# A helical minibinder against a Bastillevirinae zinc ribbon protein

The target was a zinc ribbon binding domain protein from unclassified Bastillevirinae, possibly one domain of a longer chain.

Target sequence: MDMEYYRTKMIECGYIAAEGSPIKCFHCNSKNMEKYNKYYDSAWGLVIFSVRCKDCQKDILTRFYGDWYVLREYKNNVSFTKV

The site lay mostly on β-strands rich in aromatic side chains, and a 94-residue minibinder with three helices was set against it.

Starting binder sequence: GRLRRKARKAVKKLRKIHRRFMRKLRRFLRRNPDVNDPEVWRRLMRMARRNNRRMKRVIYRKMARIMEEFDIEIPRDPREAFKLMKRMLRRAVQ

Here is the predicted structure of the unmutated complex.
């Protein structure tokens, strides 16, 4: 699957911002989201966390040191891809 | 001054360590695309924790040396000492 097409659709639908940050849940359209799997770096602060929807409990995106990543399934393959 | 200049050198070292870590992290994520695998997640967290310990050691070592050179008292409480050291580093680049 073309990652650029996926990203464009997610932005068009209002699920992520242009830089990849989550706006609302693409599973249920909720804006009620929470951070978990938090890791704080002594020098940089909060550098790793996952975002999930509080309403449907599904994962949305994960951030690693400023970059946003999404877990995608395609033709029975799973990939963790930078948005 | 001379104190600020030395603190800025410490910041340059920290930025270099961070850049090297980011290259390793990006490479790891490309090679390990399923982060829902607990083994992958554990390896990722080990990388992050090791980098954090290195950053803490470098901050403390470099700033303690600078503070001693300039007769700035290092607080006895390690947490307060580290907070002060980070504040000095932030001010050096502002």
């Amino acid at each position: 699957m073309d990652m650029e097409y996926y990203r464009t659709k997610m932005i068009e639908c209002g699920y992520i911002a242009a830089e990849g940050s989550p706006i609302k849940c693409f599973h249920c359209n909720s804006k009620n989201m929470e951070k978990y799997n938090k890791y704080y770096d002594s020098a940089w602060g909060l550098v790793i966390f996952s975002v999930r929807c509080k309403d449907c409990q599904k994962d949305i995106l994960t951030r690693f040191y400023g970059d946003w990543y999404v877990l995608r399934e395609y033709k029975n393959n799973v990939s963790f891809t930078k948005v | 001054g001379r104190l600020r200049r030395k603190a800025r050198k410490a910041v340059k070292k920290l930025r270099k360590i961070h850049r090297r870590f980011m290259r390793k992290l990006r490479r790891f994520l490309r090679r390990n695309p399923d982060v829902n695998d607990p083994e992958v997640w554990r390896r990722l967290m080990r990388m992050a924790r090791r980098n954090n310990r290195r950053m803490k050691r470098v901050i403390y070592r470099k700033m303690a040396r600078i503070m001693e050179e300039f007769d700035i008292e290092i607080p006895r409480d390690p947490r307060e000492a580290f907070k002060l050291m980070k504040r000095m580093l932030r001010r050096a680049v502002q």

The binder's first helix and the loop after it covered target Phe64, Tyr65, Tyr69 and Phe80. Its second helix ran past target Tyr39 and Trp44, and its third touched target Ser42. All structures and outcomes here were computed, and none was measured. Every substitution was made in the binder.

## 1. L44N and K86E

Binder Leu44, in helix 2, rested on target Phe64, while Lys86, in helix 3, hydrogen-bonded to the backbone of target Ser42. With L44N and K86E, the binder was predicted to bind far less tightly than the starting design.

No reliable pose emerged. A polar amide suits an aromatic face poorly, and glutamate cannot donate lysine's hydrogen bond, so either change may have been responsible.

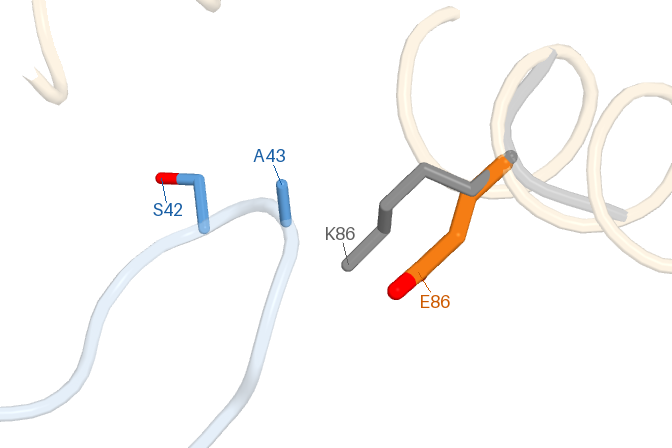
K86E laid onto the earlier pose near target Ser42 and Ala43, with the old side chain gray, the new one orange and target residues blue. In every panel, a dashed line is a polar contact in that particular model; a bond that most other predictions lack is treated as absent in the text.

## 2. A48S and R49E

Binder Ala48 and Arg49, neighbours in helix 2, both lay against target Tyr39, and the Ala48 backbone hydrogen-bonded to it. The binder with A48S and R49E was a far weaker predicted hit than the starting design.

Its placement was uncertain. Adding a hydroxyl and reversing a charge may have spoiled the close fit around the tyrosine ring.

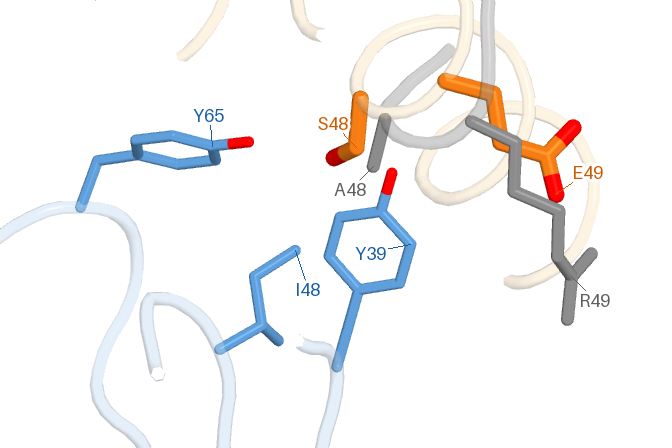
A48S and R49E with target Tyr39, Ile48 and Tyr65.

## 3. F21M and P33L

Binder Phe21, in helix 1, touched target Tyr65. In the following loop, Pro33 met target Ser79 and shared a backbone hydrogen bond with target Phe80. F21M and P33L were modelled together and appeared to impair binding severely.

The new contacts could not be assigned. Losing an aromatic contact or loosening a loop that proline had restrained were both plausible causes.

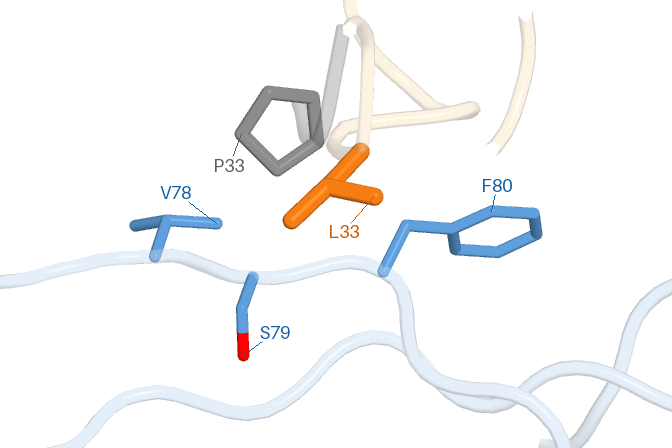
P33L overlaid on the earlier pose beside target Val78, Ser79 and Phe80.

## 4. M22W and R49M

Binder Met22, in helix 1, leaned on target Tyr65, and Arg49 on target Tyr39. Should M22W and R49M be adopted, the prediction was that the target would be held far more weakly.

The variant found no convincing position. Tryptophan may have been too bulky for the space a flexible methionine filled, although the loss of charge at position 49 could also have mattered.

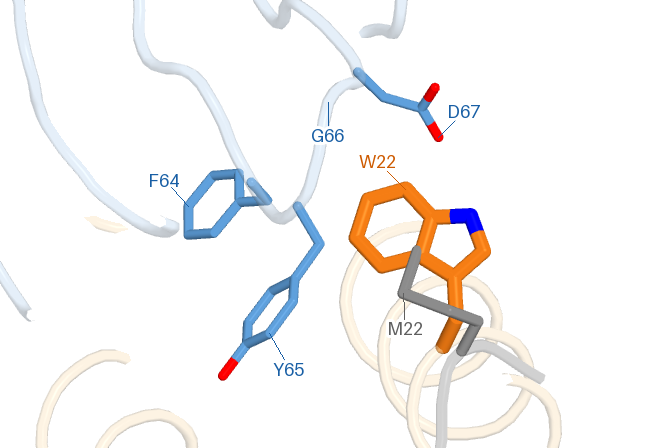
M22W on the earlier pose, with target Phe64, Tyr65, Gly66 and Asp67.

## 5. F21Y and L29K

Along helix 1, binder Phe21 contacted target Tyr65, and Leu29 sat among target Phe64, Tyr69 and Phe80. With F21Y and L29K, the binder was expected to bind less tightly, so the starting design remained the best design so far.

The pose was unresolved. Burying a charged lysine among three rings seemed the likelier cost, but the added hydroxyl at position 21 was not tested separately.

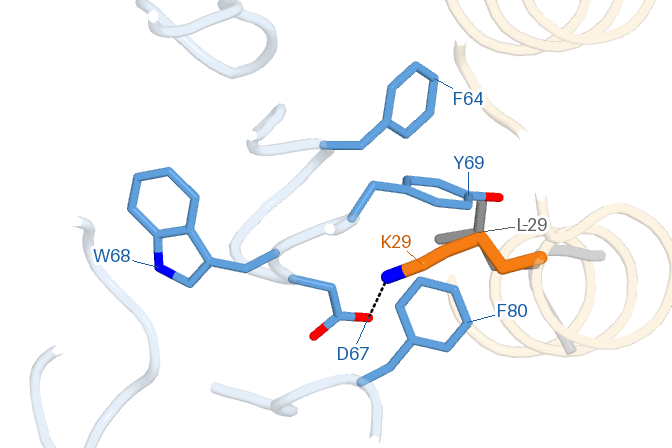
L29K with target Phe64, Asp67, Trp68, Tyr69 and Phe80.

## 6. G1N and V35I

Binder Gly1, at the chain's tip, had no steady target contact, while Val35, in the loop between helices 1 and 2, touched target Phe80. The binder with G1N and V35I was a stronger predicted hit, and both substitutions were carried forward.

Asn1 likewise made no lasting contact, whereas Ile35 now lay on target Thr62 and Phe64. Isoleucine's extra carbon probably helped it reach across this strand, though the pairing left the credit uncertain.

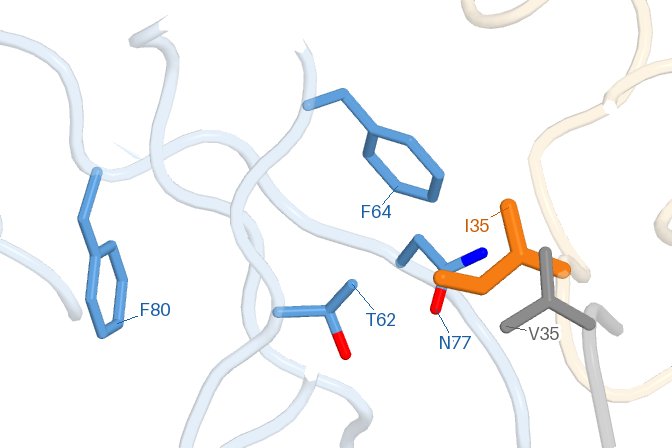
V35I with target Thr62, Phe64, Asn77 and Phe80.

## 7. I35V and P78I

Binder Ile35 covered target Thr62 and Phe64, and Pro78, in helix 3, had no consistent partner on the target. When I35V and P78I were modelled, they appeared to weaken binding greatly against the best design so far.

No dependable complex resulted. Restoring valine may have undone the previous gain, and replacing proline may have altered the binder's own shape, an effect the contacts could not reveal.

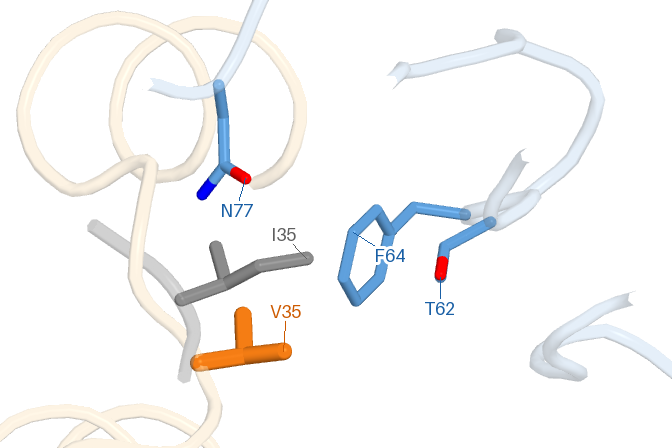
I35V superimposed on the earlier pose near target Thr62, Phe64 and Asn77.

## 8. R26H and L44V

Binder Arg26, in helix 1, formed a salt bridge with target Asp67, and Leu44 pressed on target Phe64. Were R26H and L44V adopted, the target was predicted to be held much more weakly.

The binder could not be placed reliably. Histidine, shorter and mostly neutral, probably could not keep the salt bridge. Valine also has less reach than leucine and is less suited to a helix.

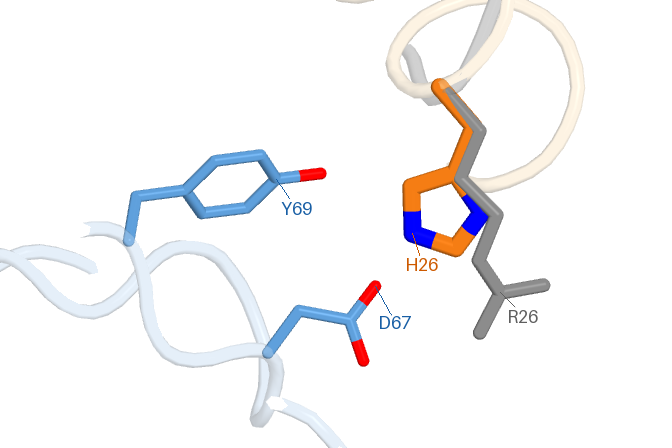
R26H on the earlier pose, beside target Asp67 and Tyr69.

## 9. P33A and L44N

In the best design so far, binder Pro33 only grazed target Asn77, while Leu44 still met target Phe64. With P33A and L44N, the binder was computed to bind far less tightly.

Its contacts were again undefined. Every round that had replaced Leu44 had fared badly, suggesting a need for a sizeable nonpolar side chain there, although each included a second substitution.

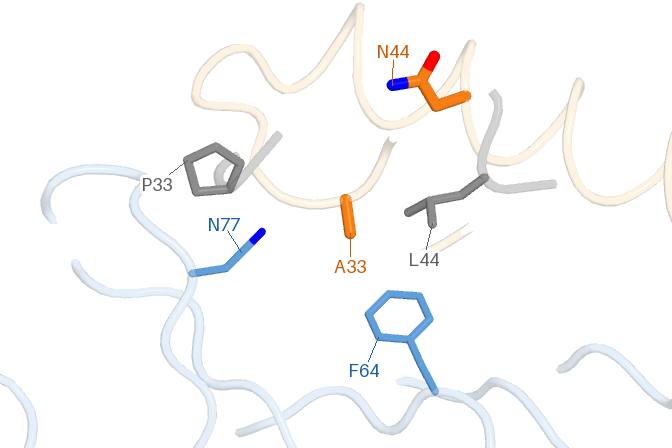
P33A and L44N laid onto the earlier pose, with target Phe64 and Asn77.

## 10. H18V and N52F

Binder His18, in helix 1, lay against target Trp44 and hydrogen-bonded to it. Asn52, in helix 2, touched target Asp41 and hydrogen-bonded to target Tyr39 and Ser42. The binder with H18V and N52F was a much weaker predicted hit than the best design so far.

No clear binding mode appeared. Neither new side chain could supply those hydrogen bonds, and phenylalanine may also have crowded a polar spot.

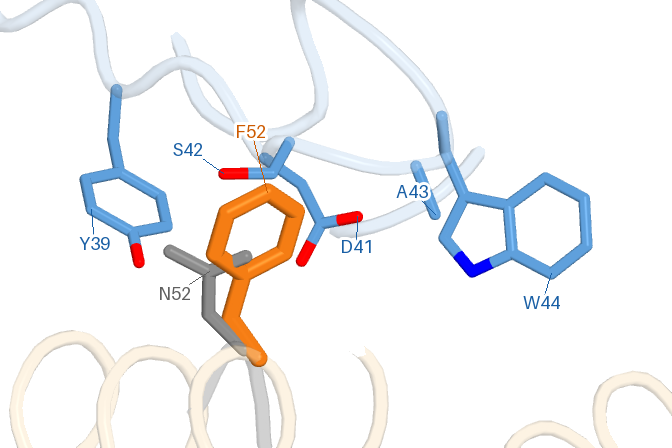
N52F overlaid on the earlier pose among target Tyr39, Asp41, Ser42, Ala43 and Trp44.

## 11. P33S and K56R

Binder Pro33 brushed target Asn77, and Lys56, in helix 2, rested on target Ser42. P33S and K56R, once modelled, appeared to leave binding about the same, and they were not kept.

Ser33 touched target Ser79 and made a backbone hydrogen bond with target Phe80, as proline had at the start. Arg56 stayed on target Ser42. A backbone bond needs no particular side chain, and arginine resembles lysine, which may explain the tolerance.

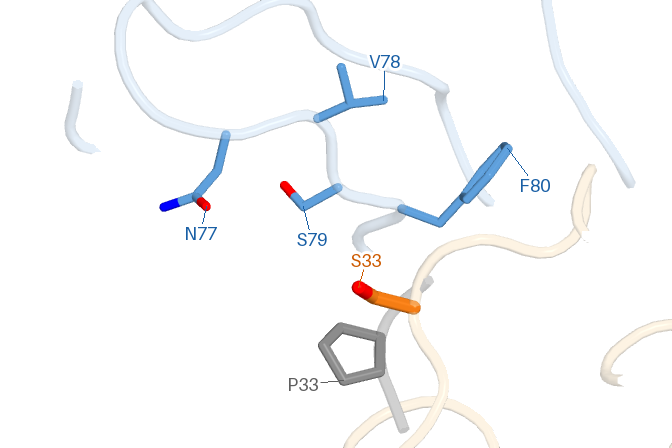
P33S with target Asn77, Val78, Ser79 and Phe80.

## 12. R26D and R49Y

Binder Arg26 paired with target Asp67, and Arg49 lay along target Tyr39. Had R26D and R49Y been adopted, the expected hold on the target would have been weaker.

The arrangement of the complex was uncertain. Aspartate may have been repelled by target Asp67, and a rigid ring at position 49 may have fitted less well than a flexible chain.

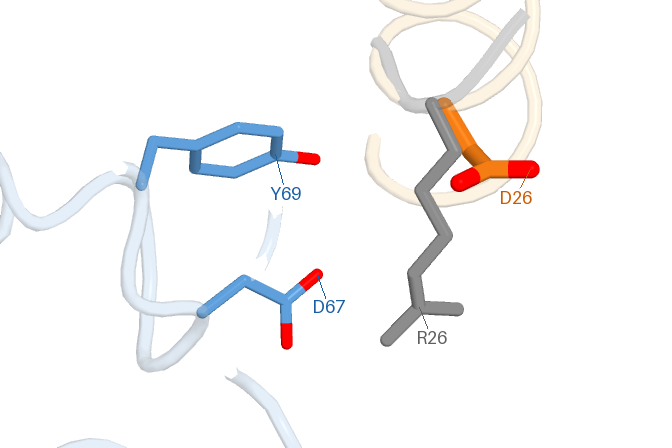
R26D placed on the earlier pose near target Asp67 and Tyr69.

## 13. R49K and I59M

In helix 2, binder Arg49 contacted target Tyr39, while Ile59 scarcely reached target Ala43. With R49K and I59M, the binder was predicted to bind far more tightly, and it became the best design so far.

Lys49 stayed on target Tyr39, Met59 settled against target Trp44, and the pose shifted. Binder His18 moved from target Trp44 to Tyr65, Leu25 gained target Phe64, and Leu29 exchanged target Tyr69 for Phe80. The salt bridge between binder Arg26 and target Asp67 was lost. Methionine's longer reach to the indole ring was a plausible source of the gain, but lysine's share could not be separated.

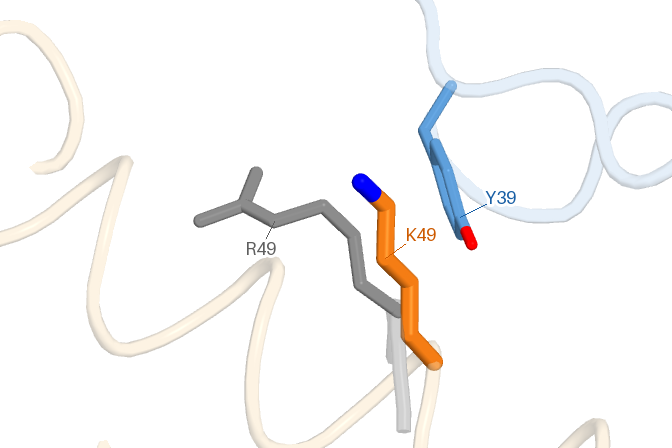
R49K beside target Tyr39.

## 14. N36G and F82L

In the shifted pose, binder loop residue Asn36 hydrogen-bonded to target Tyr36 and Asn37. Phe82, in helix 3, covered target Ala43 and Trp44. The binder with N36G and F82L was a far weaker computed hit than the best design so far.

It had no trustworthy pose. Glycine offers no side chain for hydrogen bonding and may have slackened the loop, while leucine probably covered the tryptophan less well.

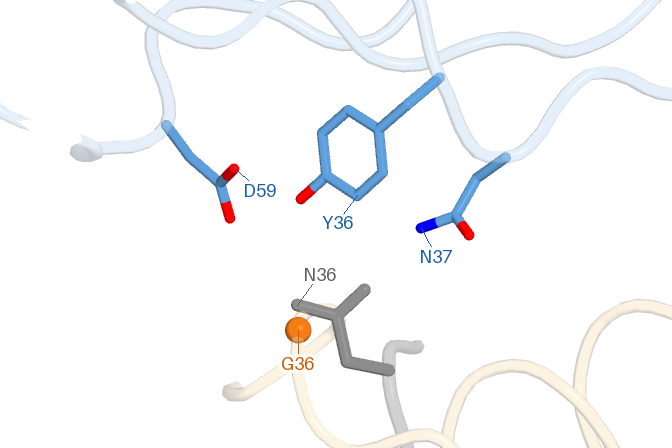
N36G with target Tyr36, Asn37 and Asp59.

## 15. M22V and K86F

Binder Met22 sat on target Tyr65, and Lys86 now hydrogen-bonded to the backbone of target Ala43. The modelled pair, M22V and K86F, appeared to impair binding sharply.

No firm contacts could be read. Valine may have been too short to reach the tyrosine, and phenylalanine lacks lysine's hydrogen bond donor.

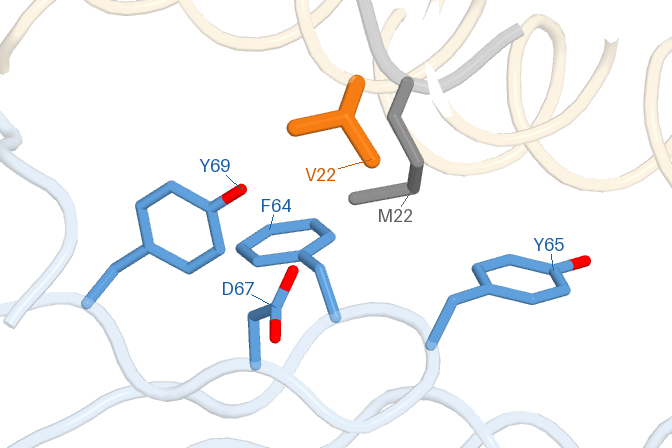
M22V with target Phe64, Tyr65, Asp67 and Tyr69.

## 16. L29F and P33S

Binder Leu29 nestled against target Phe64 and Phe80, and Pro33 touched target Val78. Should L29F and P33S be adopted, the target was expected to be held far more weakly, so neither was kept.

The variant's position was poorly defined. P33S had been tolerated in round 11, which pointed to crowding by the larger Phe29, although that round had a different pose and partner substitution.

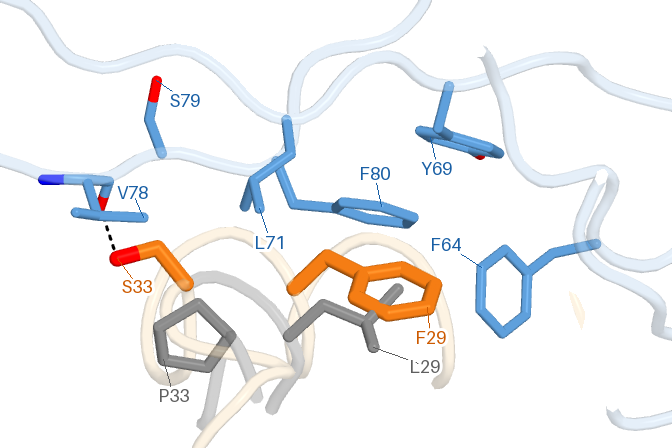
L29F and P33S with target Phe64, Tyr69, Leu71, Val78, Ser79 and Phe80.

## The final design and what the target favoured

The overall best came from round 13. It carried G1N, V35I, R49K and I59M, and was predicted to bind far better than the start, with a confidently modelled interface.

Final binder sequence: NRLRRKARKAVKKLRKIHRRFMRKLRRFLRRNPDINDPEVWRRLMRMAKRNNRRMKRVMYRKMARIMEEFDIEIPRDPREAFKLMKRMLRRAVQ

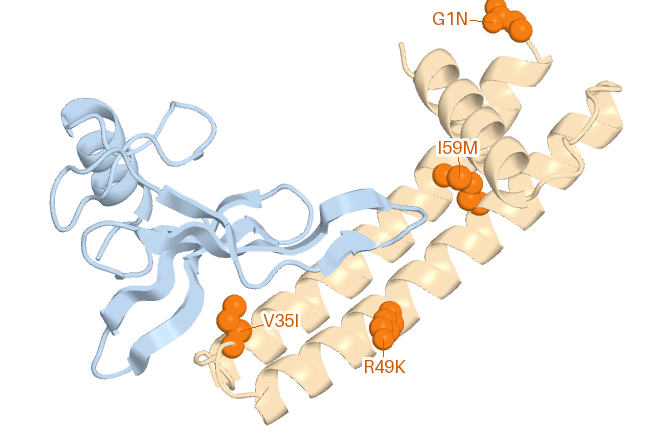
The whole final complex, with the target pale blue, the binder pale orange and side chains that differ from the start as orange spheres.

The predictions favoured covering the target's aromatic rings with well-fitted, mostly nonpolar side chains. Binder His18, Phe21 and Met22 lay on target Tyr65, while Leu25, Leu29 and Ile35 covered the target's Phe64 and Phe80 patch. Binder Trp41 and Leu44 met target Ile48. Target Tyr39 was flanked by binder Met45, the small Ala48 and the flexible, positive Lys49, and target Trp44 by binder Met55, Met59 and Phe82.

They also favoured keeping hydrogen-bonding side chains at binder Asn36, facing target Tyr36 and Asn37, at Asn52, facing target Asp41 and Tyr65, and at Lys86, facing the target Ala43 backbone. The salt bridge to target Asp67 appeared dispensable in the final pose.

Because substitutions came in pairs, the preferences at single positions remained inferences. The predictions disfavoured designs with charge or extra bulk at binder position 29, a smaller or polar residue at 44, a bulkier or shorter one at 22, an acidic or neutral one at 49, or no side-chain hydrogen bond donor at 36, 52 or 86.